# Recognition of a Paraburkholderia plasmid stabilization protein by a minibinder

The target was a plasmid stabilization protein from Paraburkholderia.

Target sequence: MTHRVVILESAEDDIREIRRYVVSQFGQNTWSQTWSTLKQTIRRLADFPDSGGRVDELRELNMIQFRQVISGANRVVYQVADDMVYVHVVCDSRMDLTALLHRRLLRSI

Starting binder sequence: MLASLFSRNSPLYRLLARLAVRLFFRRDRRAIRAHERGEKVRAVDLQGENQEAFFAEMAGEEQ

Computed backbone of the complex, before any changes:
């Protein structure tokens, strides 16, 4: 059964932030490759929603419904609910999720 | 000054981390509930109409 994939606004903002960083530091060609990989990874979740692994940081906080997949140098944190896949976070795969969430909080002010 | 907040053993750090994560996902949960009720939300549905505009923006095809 194909799942419907929705990128939540918070994840859209994450992708825009990554775009800004990558374009500034490495140029448009690097971003084009990064985006192509991200897009493919996210679209694949429609057919393979269970392919992601556990997110240990969130399990420690009793948030066990989240999964993650690696997309190049980034990771995509998502949740499967019924026939839906909701993308919540896109960040550098090496970044501490707690630190990213703190930076997101500062971004909103 | 942020270095002291990155101590994983600090009770203050753990409290702030739990609060930040709960607040962070509260917005997402509200958006999901609204979407499930059929309300318009700011989200990219990969089978919806706004996918094309977002993907074009990300690809830098707007010059």

All structures and binding effects described here were computed, and would need to be confirmed by experiment.

## The binder's two helices and its strand

The first variant combined the binder mutations L23R+H35F+A43M+M58I, and the predicted verdict was improved binding over the starting design. On the binder's strand, A43 had only grazed the target, whereas the longer M43 lay against target V6 and L8. In the second helix, I58 kept methionine's contacts with target I15, W31 and W35 and exchanged R19 for R16, while the backbone of binder A59 gained a hydrogen bond to target Q28. In the first helix, F35 met target M84 as histidine had, and position 23 made no lasting contact before or after.

Better coverage of the target's nonpolar strand residues was a plausible reason for the gain, although no single mutation could be credited. The variant became the reference, the best design so far and the basis for further mutation.

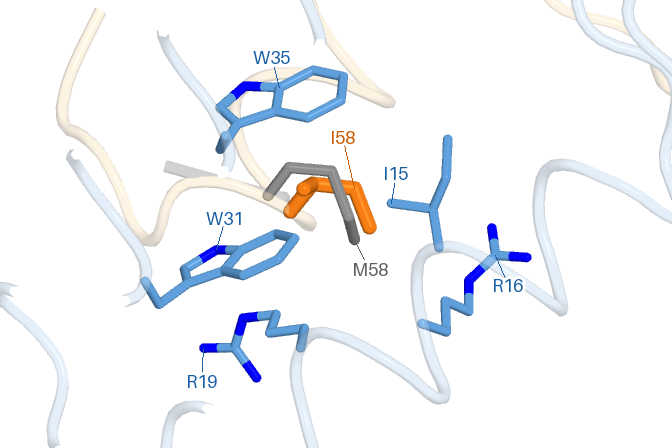
M58I beside target I15, R16, R19, W31 and W35, with the old side chain in gray, the new one in orange and target residues in blue. Each close-up shows one of several predicted models, with close polar atoms joined by dashes; the discussion ignores those that don't recur across predictions.

L16A+V21T, both in the first helix, was predicted to strengthen binding to the target. Binder L16 had lacked a stable partner, but A16 rested against target H102. T21 retained valine's contacts with target L61 and L101 and traded M63 for T98, and binder A17 now reached target T98 and H102. A smaller side chain at position 16 may have let the two helices settle together, though its effect was not separated from that of threonine. Both mutations were carried into the new reference.

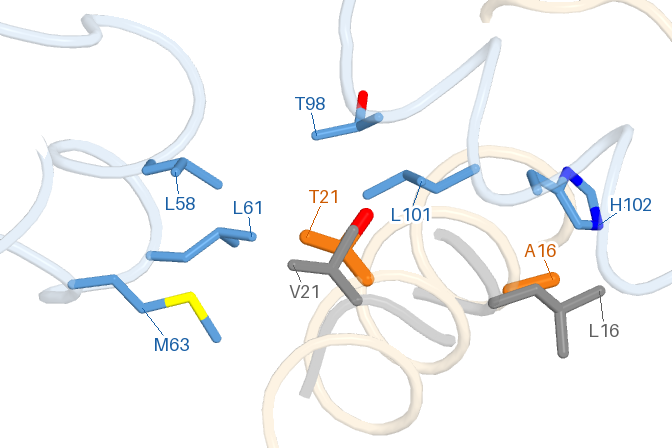
V21T and L16A with target L58, L61, M63, T98, L101 and H102.

With A17L+F35Y applied to the first helix, binding was expected to be reduced. Binder position 17 left target T98 and H102 for L101, and binder A20 and T21 lost target H102 and T98, respectively. This suggested that leucine was too bulky for the close fit between the helices. Y35 also met only target M84, where phenylalanine in the reference reached both M84 and Y86. Either mutation could have contributed, and neither was kept.

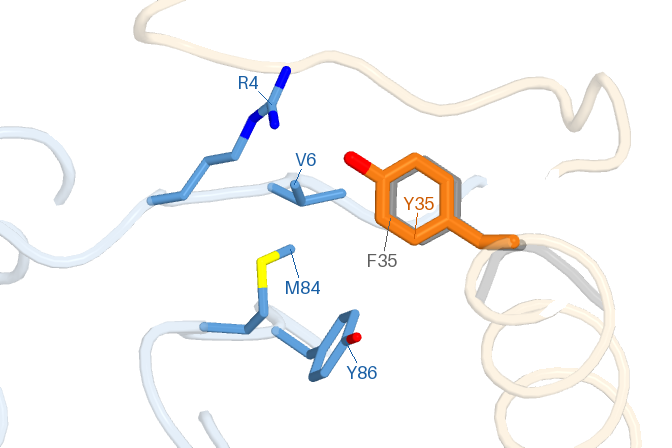
F35Y near target R4, V6, M84 and Y86.

The D28N+I58F variant was set against the reference, and its computed binding was about the same. In the first helix, N28 reproduced aspartate's hydrogen bonds to target S10 and H88. In the second, F58 kept isoleucine's partners and added target R19, but elsewhere binder V44 lost its contacts with target E12. The wider reach of the aromatic ring brought no net advantage in this pairing, and the reference stood.

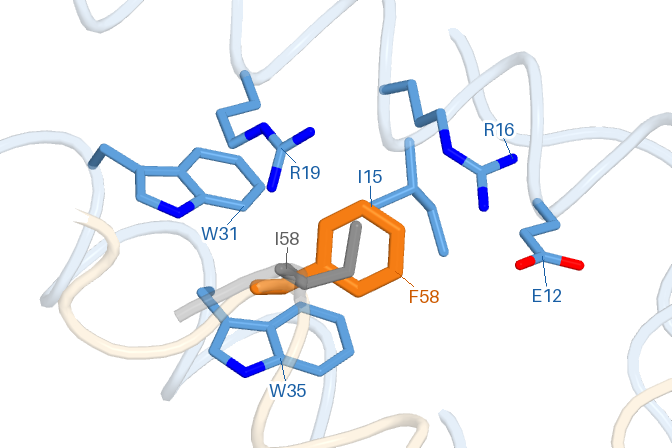
I58F among target E12, I15, R16, R19, W31 and W35.

## Around target Y86 and the charged side chains

As far as predicted binding went, R8M+F35E was detrimental. Methionine in the binder's loop removed a positive charge from the vicinity of target R103, which should in principle have relieved some repulsion. E35, however, gave up phenylalanine's contact with target M84 and only brushed Y86, and neighboring binder E36 lost its hydrogen bond to Y86. A carboxylate was probably a poor substitute for a ring on this largely nonpolar patch. The variant was discarded.

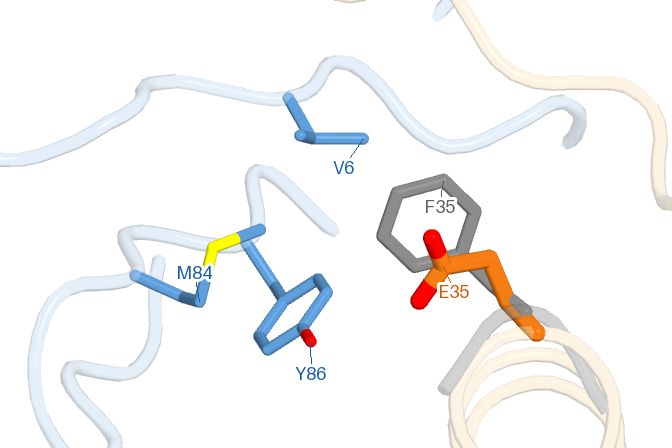
F35E with target V6, M84 and Y86.

The computed verdict on E36Y+E57R was reduced binding. Y36 still formed a hydrogen bond with target Y86, although binder F35 lost contact with that residue. In the second helix, binder E57 had formed a salt bridge with target R16. Arginine paired with target E12 instead, but brought its positive charge close to R16. That repulsion, or the disturbance around Y86, may have outweighed the new salt bridge, and both glutamates were retained.

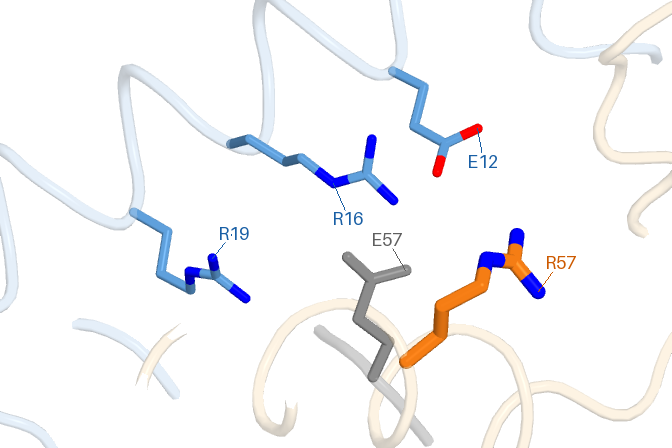
Binder mutation E57R with target E12, R16 and R19.

E36V+R42K was predicted to weaken binding. Valine has no polar side-chain group, so the hydrogen bond from binder position 36 to target Y86 disappeared. In the loop before the strand, K42 lay against target E9 much as arginine had. Farther away, binder A17 and A20 lost contact with target H102. The missing hydrogen bond was the simplest local explanation, though it was not tested alone, and the reference was unchanged.

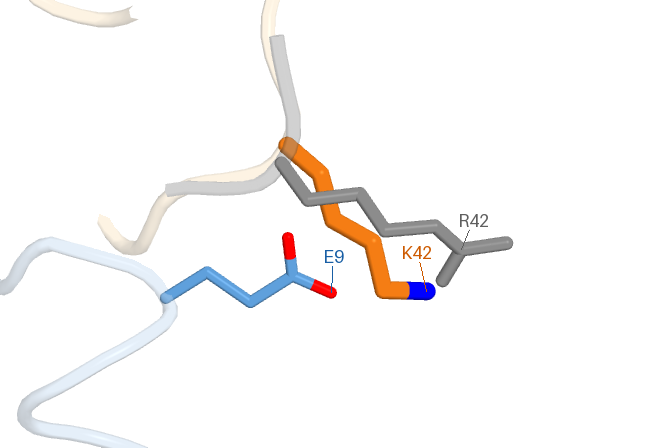
R42K beside target E9.

With A16L+E36D applied, modelled binding was greatly reduced. Aspartate preserved the charge at binder position 36 but, being one methylene shorter, scarcely reached target Y86 and made no hydrogen bond to it. Binder F35 lost Y86 as well. The restored L16 still touched target H102, so any cost of its bulk was not evident. The contacts suggested that reach mattered at position 36, but did not fully explain so large a decline. Neither mutation was adopted.

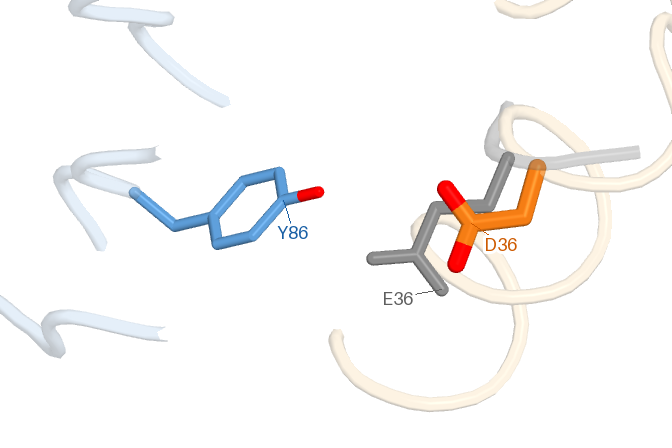
E36D beside target Y86.

## The nonpolar surfaces of the helices and strand

When A16R+F25Y+D45Q+F55I was set against the reference, its predicted binding was far inferior. No reliable bound arrangement emerged, so only the former contacts offered clues. Binder F25 had sat among target L58, F66, H88, V89 and L101, a mostly nonpolar site where a hydroxyl could be costly to bury. Binder D45 had formed a salt bridge with target R4, which neutral glutamine could not reproduce. Binder F55 had leaned on target W35, K39 and R43, and A16 on H102. With several sites altered at once, the cause remained unresolved, and the variant was dropped.

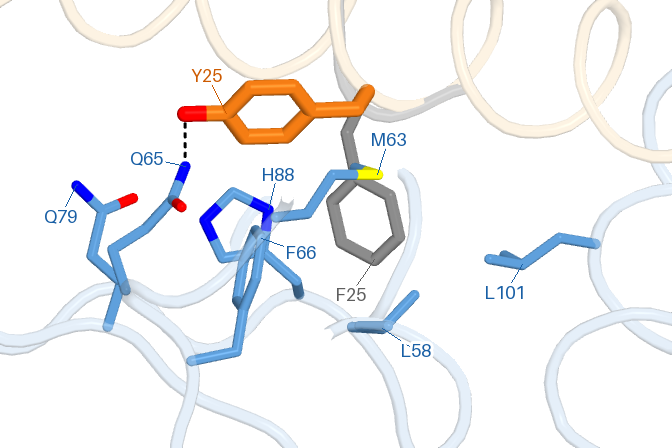
F25Y with target L58, M63, Q65, F66, Q79, H88 and L101.

For binding to the target, A20F+M43A was computed to be strongly detrimental. Returning the binder's strand position 43 to alanine left only glancing contact with target V6 and L8. In the first helix, F20 kept alanine's partners, target H102 and L105, but binder Y13 lost H102 and binder A17 lost T98. The variant appeared to add bulk where the helices fitted closely and to remove it where the strand needed reach. It was not retained.

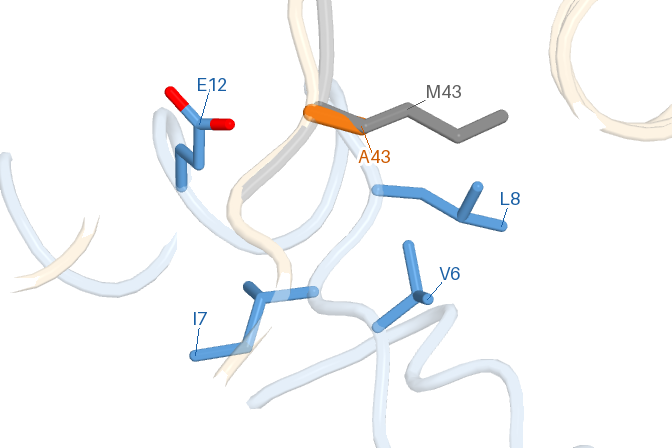
M43A with target V6, I7, L8 and E12.

For A17V+Q47E+F55L+I58M, the predicted verdict was reduced binding. In the second helix, L55 barely reached target W35 and lost phenylalanine's contacts with K39 and R43, while M58 exchanged target I15 and R16 for R19. Binder V17 moved from target T98 and H102 to L97, recalling the displacement seen with leucine there. E47, in the loop after the strand, gained a salt bridge with target R43, but this apparently could not offset the lost packing. The reference stayed as it was.

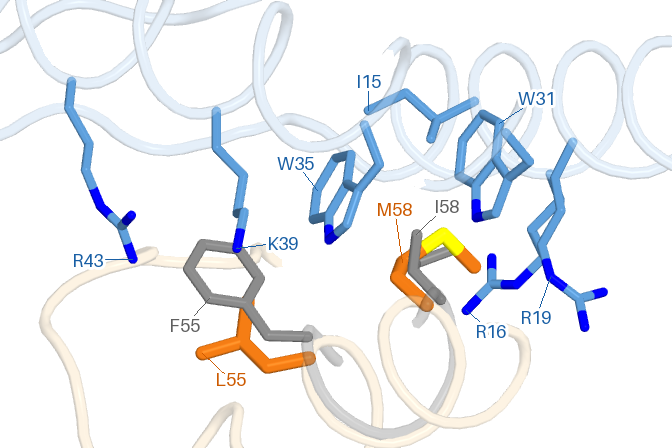
I58M and F55L with target I15, R16, R19, W31, W35, K39 and R43.

The single mutation I32E, in the first helix, weakened predicted binding. Glutamate still lay against target L8 and Y86 and even added a hydrogen bond to H88, while binder F35 shifted from target Y86 to V6. Stripping water from a charged group beside nonpolar side chains probably cost more than the hydrogen bond returned. Isoleucine was kept.

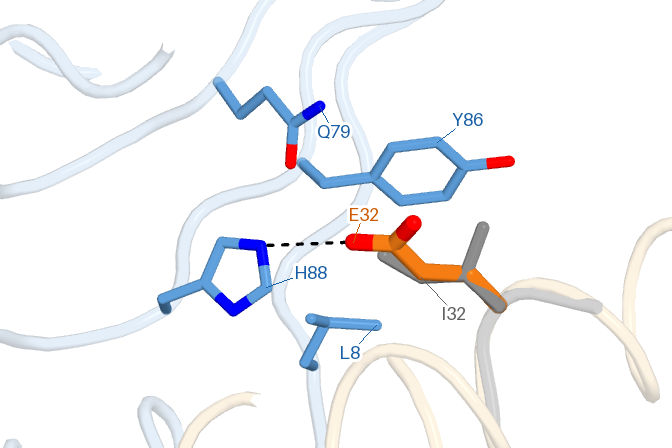
I32E among target L8, Q79, Y86 and H88.

With F24W applied to the same helix, binding was expected to be reduced. Tryptophan kept phenylalanine's contacts with target S10 and L101, but met R104 in place of V89. Binder A17 and A20 also lost target T98 and H102, respectively. Since this was the only mutation, the larger ring seemed to fit the site less well and to disturb the adjoining stretch of helix. F24 remained in the reference.

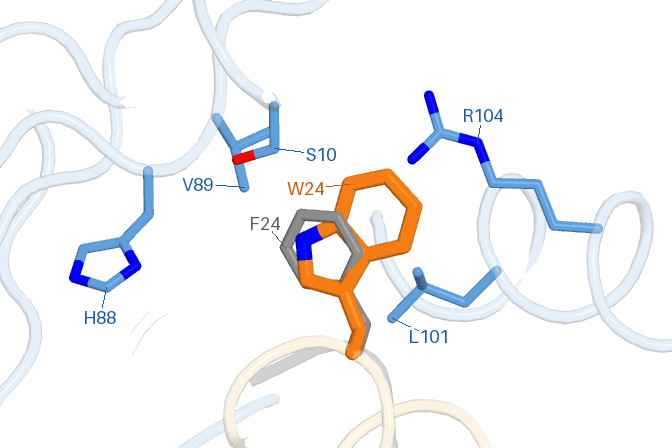
F24W with target S10, H88, V89, L101 and R104.

Compared with the reference, E36P+I58E was far inferior in computed binding, and the binder could not be placed on the target with confidence. Proline removed the side chain that had bonded to target Y86 and may have distorted the first helix. Glutamate put a charge where binder I58 had nestled against target I15, W31 and W35, albeit with R16 nearby. Either was a credible cause of the decline, and neither was carried forward.

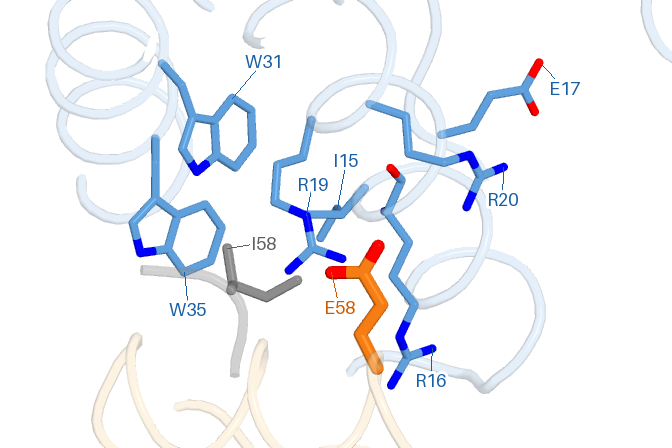
I58E, with the variant laid onto the earlier design's pose, among target I15, R16, E17, R19, R20, W31 and W35.

## The polar site at target H88 and the surfaces on either side

As far as predicted binding went, D28N alone was beneficial. Like aspartate, asparagine touched target L8 and H88 and formed hydrogen bonds with S10 and H88. Elsewhere, binder F35 gained target V6 and binder L46 lost target I42, so the contacts offered no clear explanation. A neutral amide may have made the same bonds at a lower cost in desolvation. The same mutation had brought no gain alongside I58F, which suggested that F58 had masked its benefit. The D28N variant became the reference.

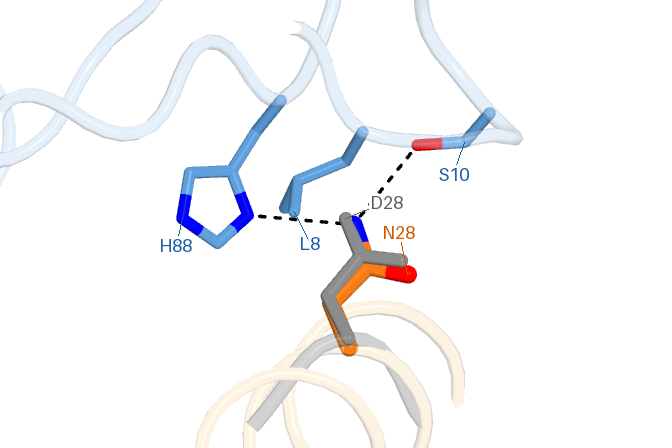
D28N with target L8, S10 and H88.

The modelled verdict on Q47E+E52P was improved binding. Binder Q47 had touched target R4, whereas E47 had no persistent partner, and position 52 had none before or after. Binder D45 gained a contact with target V6, but the contacts otherwise explained little. Proline may have steadied the beginning of the second helix, and glutamate may have suited the nearby target arginines, although its earlier salt bridge with R43 did not recur. Both mutations entered the reference.

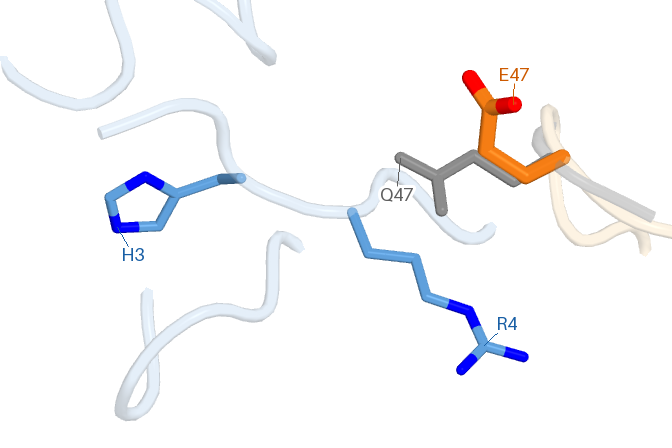
Q47E near target H3 and R4.

T21Y+L46M+F54Y+E57Y was predicted to weaken binding severely. In the first helix, Y21 spread across target L58, L61, M63, L97 and L101, but binder A16 and A17 lost target H102 and T98, respectively. Binder M46 preserved the backbone hydrogen bond to target V5 and added a contact with I42. In the second helix, Y54 kept target E12 but lost I15 and R16, and Y57 gave up the salt bridge to R16 and the backbone hydrogen bond to R19. Losses along both helices probably outweighed the added contacts, and the variant was set aside.

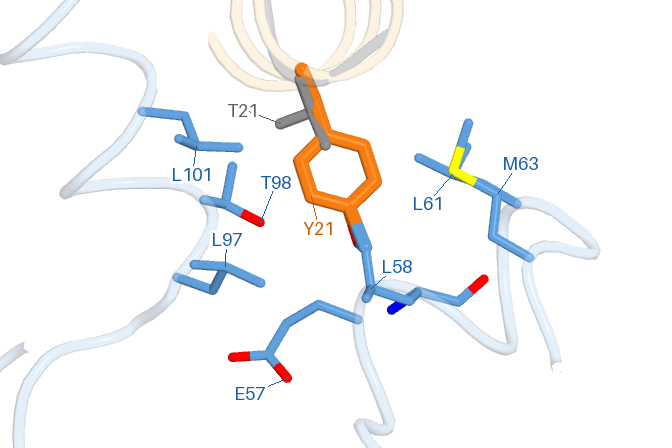
T21Y with target E57, L58, L61, M63, L97, T98 and L101.

## The interface as a whole

The best design overall carried L16A+V21T+L23R+D28N+H35F+A43M+Q47E+E52P+M58I. Its predicted binding was far better than that of the starting design, and its interface was modelled with confidence.

Final binder sequence: MLASLFSRNSPLYRLAARLATRRFFRRNRRAIRAFERGEKVRMVDLEGENQPAFFAEIAGEEQ

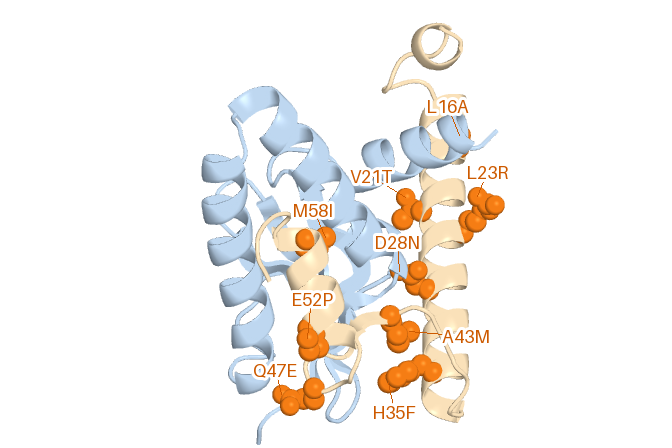
The final complex, with the target in pale blue, the binder in pale orange and the side chains that differ from the start as orange spheres.

Along the binder's first helix, the predictions favored small residues at 16, 17, 20 and 21, facing the target helix that bears T98, L101 and H102. Next came phenylalanines at 24 and 25, the former against target V89 and L101 and the latter against L58 and F66. A neutral hydrogen-bonding side chain was preferred at 28, beside target S10 and H88. Around target Y86, the favored set was a nonpolar residue at 32, phenylalanine at 35 and a glutamate at 36 long enough to form a hydrogen bond.

In and beside the strand, the favored design paired the backbones of binder V44 and L46 with target I7 and V5, covered target V6 and L8 with M43, and matched binder R42 and D45 to the opposite charges of target E9 and R4. Its second helix presented hydrophobic F54, F55 and I58 to the surface around target I15, W31 and W35, with binder E57 opposite target R16. Binder E47 and P52 were favored as a pair, without lasting contacts of their own.

The predictions argued most directly against tryptophan at binder position 24 and a negative charge at 28 or 32. Less directly, because the mutations came in combinations, they argued against bulk at 16, 17, 20 and 21, glutamate at 35 or 58, shorter side chains at 36, 43 or 55, and giving up the salt bridges at 45 and 57.